Variants of a minibinder against the Trp operon repressor

The target was the Trp operon repressor from Alteromonadales, possibly a single domain of it: MFNELLRNITSKDDISLILPMLLSSEELNAINARTLVYKELLLAERSQREIARIHNISIATITRGSNNLKAMSDKEKQLLQTLLIRE

The starting design was a 72-residue minibinder: SEAEEMIATGEGMLDYMKKSKDRILQLATEVFEDHLNNFKDDPGSPKKTTAFMLAMLIALYLILEAQEKANQ

Computed backbone of the complex, before any changes:
Amino acid sequence: MFNELLRNITSKDDISLILPMLLSSEELNAINARTLVYKELLLAERSQREIARIHNISIATITRGSNNLKAMSDKEKQLLQTLLIRE
Amino acid sequence: SEAEEMIATGEGMLDYMKKSKDRILQLATEVFEDHLNNFKDDPGSPKKTTAFMLAMLIALYLILEAQEKANQ
Repeated sequence: MFNELLRNITSKDDISLILPMLLSSEELNAINARTLVYKELLLAERSQREIARIHNISIATITRGSNNLKAMSDKEKQLLQTLLIRE
Repeated sequence: SEAEEMIATGEGMLDYMKKSKDRILQLATEVFEDHLNNFKDDPGSPKKTTAFMLAMLIALYLILEAQEKANQ
């Protein structure tokens, strides 16, 4: 079934429409929070406490993101940096 | 099977990504290959299956974006 979905996608806009349909609001919120944490940690302009306060994200969520980021290869970090920070 | 179809689709996408000149696709190639291989090693894992499904959606987005740029 998933393979049929993939084959029927014809534009990146299709993916933007489908993702909310495949995910719960909790899952979407968790993805948004993790993405924001990665961006903030890669920019390295704010402390973890500042990130938590400004974005209303728990310290636990930020700590998990930091540990995940440390475990990433240089190529994975470069991909994140390219996608999240470049304009 | 569903798993065999996912693997075949992923291998086709990987081959396309390896041949692409797009900078973002080149950066994504090794990450995508790792997810494909993790799924191949344990197709019964819900965690690895979900990760590979998401990786395929992301890779497809990047492929489509690269194709749009090439056509402009």

Every structure and binding outcome here came from computation, not measurement.

The first variant carried Val31Ala, in binder helix 2, where the valine had rested against target Glu76 and Leu79. The edit probably left the binder holding the target far more tightly. Ala31 kept only the contact with Glu76, and binder Glu30 lost target Lys75, but binder Leu27 now reached Leu79 and binder Arg23 formed a hydrogen bond to target Thr82. The smaller side chain may have let helix 2 settle better against the target helix. This variant became the parent, the design on which further edits were made.

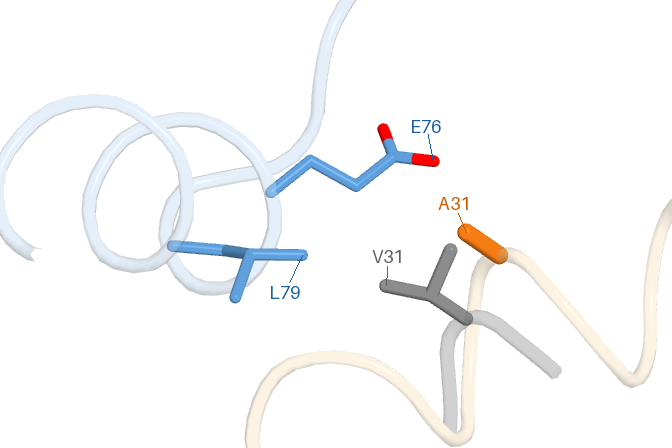
Val31Ala beside target Glu76 and Leu79, with the old side chain in gray, the new one in orange and target residues in blue. These views use one predicted model apiece and draw its polar contacts as dashes; some don't hold up in repeat predictions, and the text doesn't count them.

Arg23Glu and Ile24Glu came together in helix 2. In the parent, both residues met target Thr82, the arginine through its hydrogen bond and the isoleucine through packing. The pair was expected to weaken binding greatly, and the parent was kept. No reliable placement on the target emerged, so there were no new contacts to read. Losing a hydrogen bond donor and putting a charge in place of a nonpolar contact were both plausible costs, but their shares could not be separated.

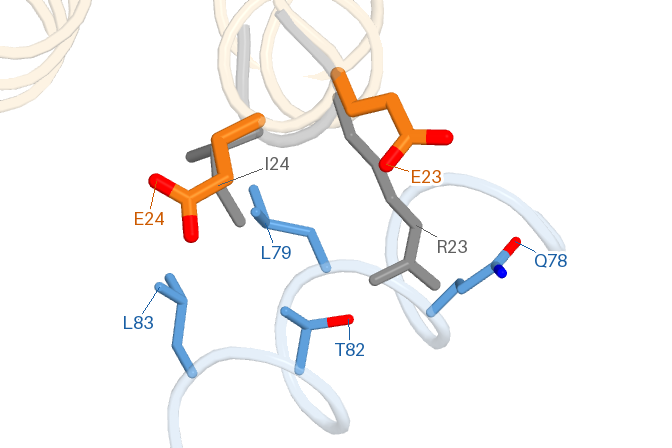
Arg23Glu and Ile24Glu with target Gln78, Leu79, Thr82 and Leu83.

The next variant combined Ala3Ser in helix 1 with Leu64Phe in helix 3. Ala3 had no lasting contact with the target, while Leu64 lay against target Ser11 and Lys12. Compared with the parent, predicted binding was stronger. Ser3 found no partner either, whereas Phe64 kept the leucine's contacts and added target Ile9, Thr10 and Ile15. The broad ring may have covered this loop and the adjoining helix more fully, although neither edit was tested alone. Both were carried forward.

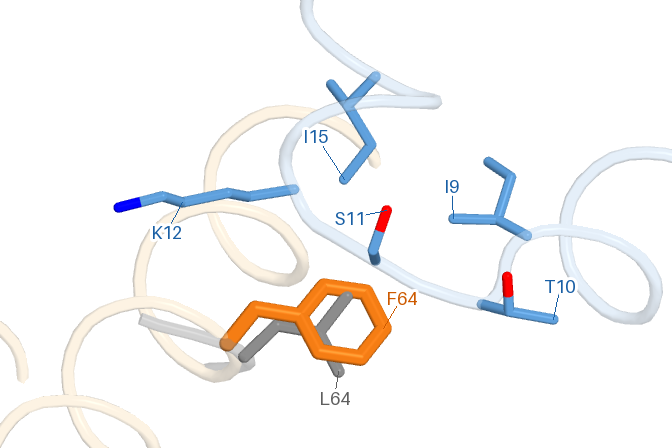
Leu64Phe with target Ile9, Thr10, Ser11, Lys12 and Ile15.

Asp34Lys in helix 2 and Lys69Arg in helix 3 replaced residues that had no consistent contact with the target. The computed consequence for complex formation was a gain. Lys34 formed a salt bridge with target Glu76, while Arg69 remained unengaged. Exchanging a negative charge for a longer, positive side chain near that glutamate was the likeliest explanation, though a contribution from Arg69 could not be excluded. Both edits passed into the new parent.

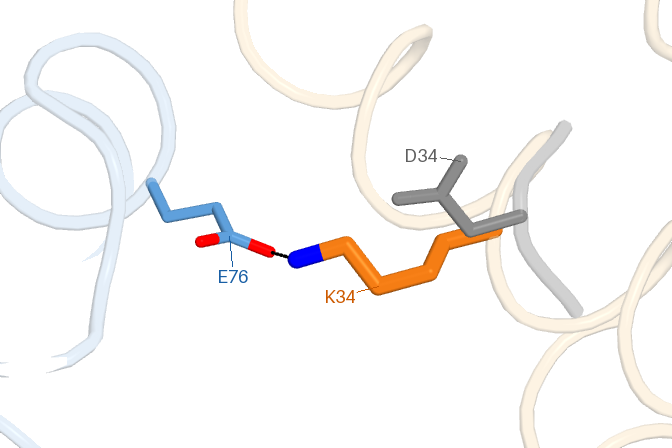
Asp34Lys with target Glu76.

Lys47Arg changed a helix 3 residue that had no regular partner on the target. It probably left the binder holding the target about as tightly as before. The arginine made no lasting contact either, and keeping the same charge away from the interface presumably changed little that the target could sense. The parent retained Lys47.

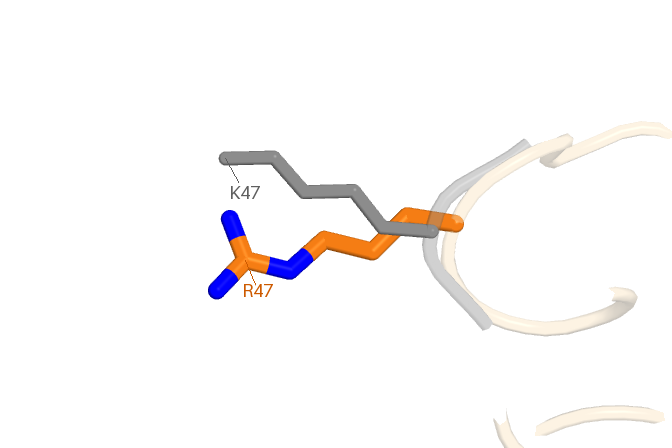
Lys47Arg, with no target residue near enough to be drawn.

Leu27Asp replaced a helix 2 leucine that nestled against target Lys75, Gln78 and Leu79. The edit was expected to weaken binding severely and was not kept. Asp27 still met Gln78 and Leu79 but no longer Lys75, and the hydrogen bond from binder Arg23 to target Thr82 disappeared. Leucine can pack against both another leucine and the carbon stems of lysine and glutamine. A short, charged aspartate probably filled that space poorly and paid a penalty for shedding water.

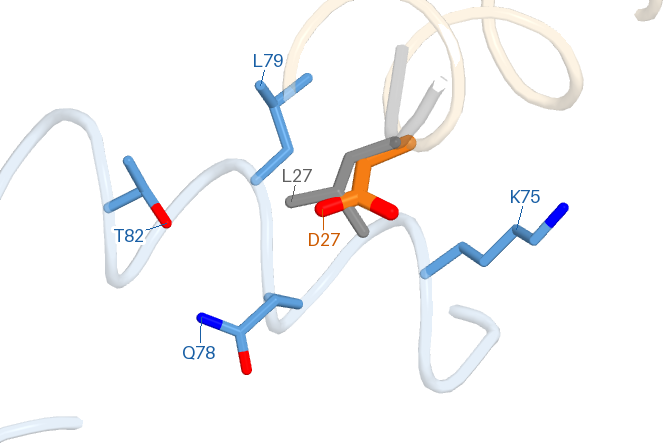
Leu27Asp with target Lys75, Gln78, Leu79 and Thr82.

Leu54Val and Tyr61Glu were made together in helix 3. Leu54 only grazed target Leu19, while Tyr61 lay across target Lys12 and Ile15. Against the parent, modelled binding was far weaker, and both edits were dropped. The variant had no dependable bound arrangement. A glutamate might seem a good partner for Lys12, but it would offer little of the nonpolar surface that the ring had presented to Ile15. That made Tyr61Glu the likelier cause, although valine is less suited to helices than leucine and may have added to the loss.

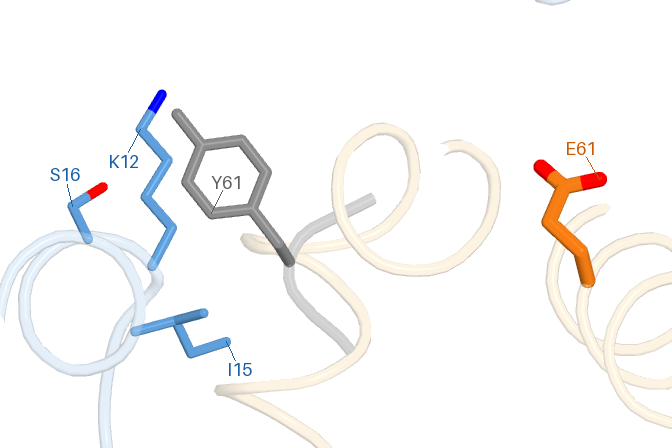
Tyr61Glu with target Lys12, Ile15 and Ser16, the variant superimposed on the parent's pose.

Ile24Leu exchanged a helix 2 isoleucine, which touched target Thr82, for its isomer. The predicted effect on complex formation was a loss. Leu24 reached target Leu79 and Leu83 as well as Thr82, but binder Arg23 lost its hydrogen bond to Thr82. The different branching may have shifted the local fit at a cost that the wider contact did not repay. Ile24 stayed in the parent.

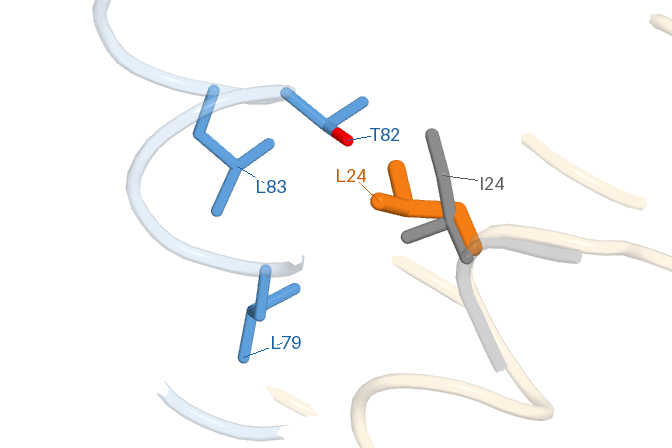
Ile24Leu with target Leu79, Thr82 and Leu83.

Ala28Leu enlarged a residue one turn further along helix 2, where the alanine sat against target Leu79. The resulting binder probably held the target about as tightly as the parent did. Leu28 only brushed Leu79, while binder Leu62 gained a contact with target Leu83. The extra bulk seemed to be accommodated by a small rearrangement with no net benefit, and the edit was not adopted.

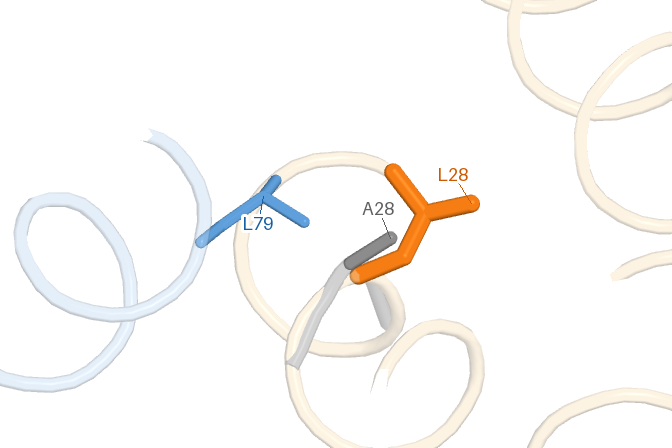
Ala28Leu with target Leu79.

Glu2Trp in helix 1 was paired with Leu60Phe in helix 3. Glu2 had made a backbone hydrogen bond to target Asn3, and Leu60 had fitted against target Ile9 and Ile15. Together the edits were expected to weaken binding, so the parent stood. Trp2 lost the hydrogen bond and only skimmed target Met1 and Asn3, while Phe60 kept the leucine's partners and added target Leu6. Binder Glu5 switched from packing against Asn3 to hydrogen bonding with it, and binder Met6 also came to touch Asn3. Either a disturbed helix 1 or crowding around the new ring at position 60 could have been responsible.

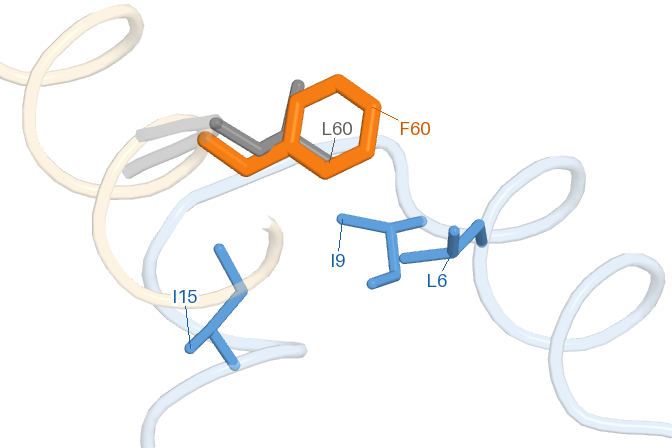
Leu60Phe with target Leu6, Ile9 and Ile15.

Phe64Leu and Glu65Asp shortened neighboring side chains in helix 3. Phe64 had covered target Ile9 through Lys12 and also Ile15, while Glu65 lay against Lys12 and formed a salt bridge with it. Relative to the parent, predicted binding was roughly equivalent. Leu64 drew back to target Ser11 and Lys12, and Asp65 preserved both the packing and the salt bridge. The contacts did not explain why giving up the ring cost nothing evident. Asp65 may have compensated, or the ring may have mattered less than its reach suggested. The parent kept Phe64 and Glu65.

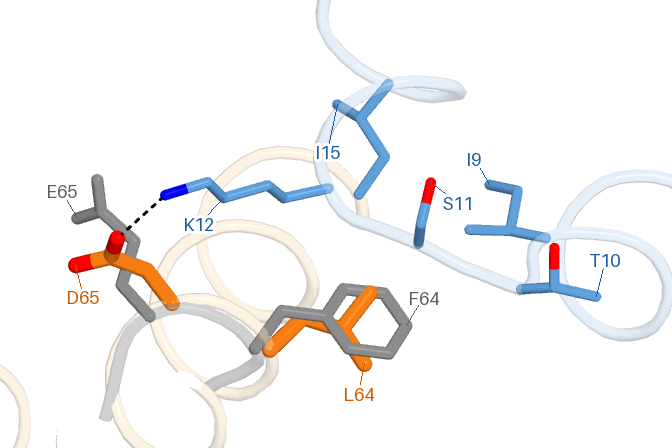
Phe64Leu and Glu65Asp with target Ile9, Thr10, Ser11, Lys12 and Ile15.

Ser3Thr in helix 1 accompanied Met56Leu in helix 3. Ser3 had no settled contact, whereas Met56 pressed against target Phe2 and Leu6. The calculation showed no real difference in complex formation. Thr3 remained unengaged and Leu56 met the same target residues, suggesting that another nonpolar side chain of similar size could serve this patch. Neither edit was carried forward.

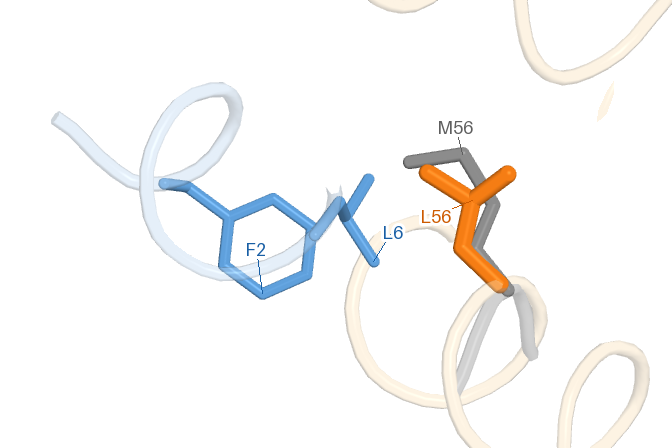
Met56Leu with target Phe2 and Leu6.

Glu2Phe and Glu68Asn altered opposite ends of the binder chain. Glu2 had its backbone hydrogen bond to target Asn3, and Glu68, in helix 3, both touched target Lys12 and formed a salt bridge with it. The edits probably left the binder holding the target less tightly, and they were set aside. The new phenylalanine leaned on the target's own Phe2 but lacked the backbone bond, and Asn68 scarcely reached Lys12. Binder Glu5 gained a hydrogen bond to target Asn3, and binder Leu57 a contact with target Leu6. These gains apparently did not offset the lost polar interactions, though the cost could not be assigned to either edit alone.

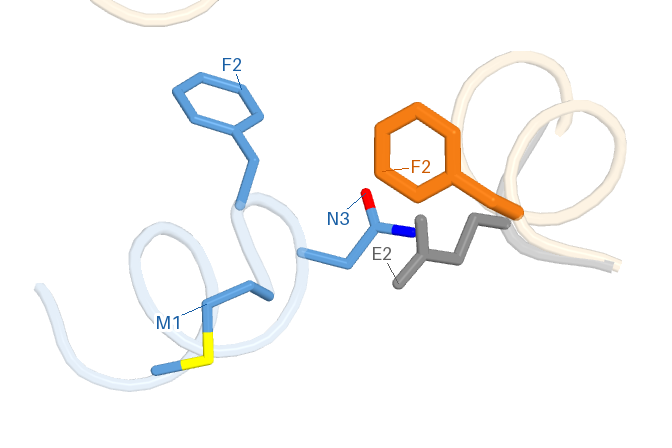
Binder edit Glu2Phe with target Met1, Phe2 and Asn3.

Leu27Glu was combined with Glu68Leu, replacing the helix 2 leucine that met target Lys75, Gln78 and Leu79 and the helix 3 glutamate that paired with target Lys12. The combination was expected to weaken binding greatly, and the parent was unchanged. The binder could not be placed on the target with any certainty. A carboxylate at position 27 was a likely burden, as it had been with aspartate, and removing a salt bridge to Lys12 may have compounded it.

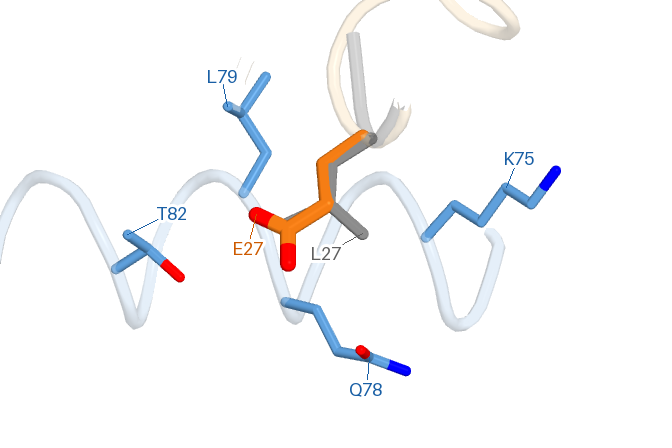
Leu27Glu with target Lys75, Gln78, Leu79 and Thr82, the variant overlaid on the parent's pose.

Glu5Tyr in helix 1 came with Met53Trp in helix 3. Glu5 had touched target Asn3 and formed a salt bridge with target Arg7, while Met53 rested on target Phe2. Set beside the parent, the variant was weaker in computed binding and was not retained. Tyr5 lay against Asn3 and Arg7, with a hydrogen bond to Arg7 in place of the salt bridge, and Trp53 still met only Phe2. The loss may have reflected the missing charge pair, an awkward fit for the bulky tryptophan, or both.

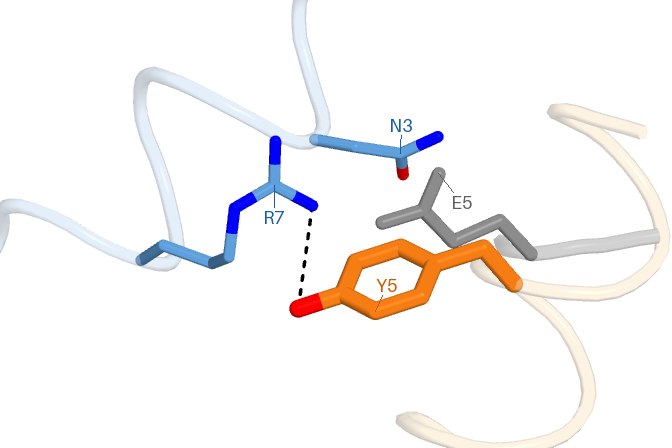
Glu5Tyr with target Asn3 and Arg7.

Leu27Lys put a positive charge where the helix 2 leucine contacted target Lys75, Gln78 and Leu79. The predicted consequence for complex formation was a large loss, and the parent kept its leucine. No trustworthy bound structure was obtained. Repulsion from Lys75 may have contributed, but since acidic replacements had also fared badly, the simpler inference was that this site needed a nonpolar side chain.

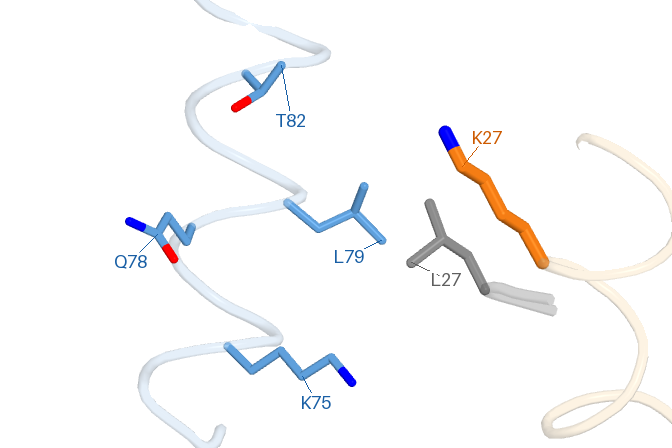
Leu27Lys with target Lys75, Gln78, Leu79 and Thr82.

The best design overall carried Ala3Ser, Val31Ala, Asp34Lys, Leu64Phe and Lys69Arg. Its interface was modelled with confidence, and it was predicted to bind far better than the starting design.

Its sequence was: SESEEMIATGEGMLDYMKKSKDRILQLATEAFEKHLNNFKDDPGSPKKTTAFMLAMLIALYLIFEAQERANQ

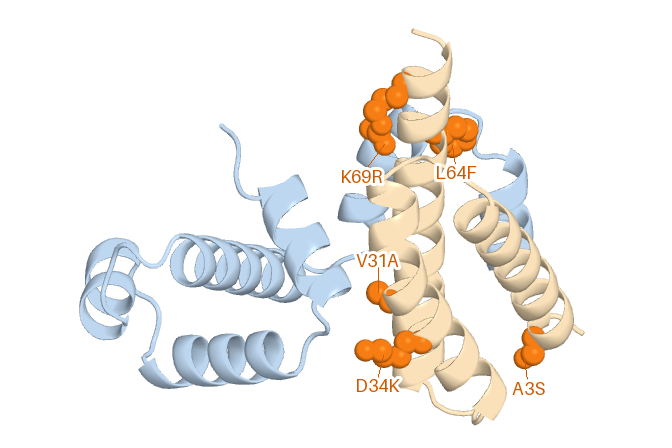
The whole final complex, with the target in pale blue, the binder in pale orange and the side chains that differ from the start as orange spheres.

Taken together, the predictions favored a binder that engaged two regions of the target. Along the target helix from Lys75 to Leu83, binder helix 2 did best with nonpolar Leu27 and small Ala31, the positions where single edits had the largest effects. Ile24 was preferred to leucine, and the hydrogen bond from binder Arg23 to target Thr82 accompanied the better designs. A positive residue at binder position 34 appeared to suit target Glu76, while alanine was sufficient at position 28.

On the target's N-terminal region, the favored design laid helix 3 residues Met53, Met56, Leu57, Leu60, Tyr61 and Phe64 over target Phe2, Leu6, Ile9 and Ile15. Acidic binder residues bordered that nonpolar patch, with Glu5 pairing with target Arg7, and Glu65 and Glu68 with target Lys12. Leucine at position 56 was tolerated, as was leucine at 64 together with aspartate at 65. The evidence on this side came from paired edits, so individual preferences were less certain.

Above all, the predictions argued against a charge of either sign at binder position 27. More tentatively, they disfavored glutamate at positions 23, 24 and 61, removal of the acids at 5 and 68, and large aromatic replacements at 2, 53 and 60. Touching more of the target did not by itself improve predicted binding, and the better designs kept their nonpolar fit and the surrounding polar pairings together.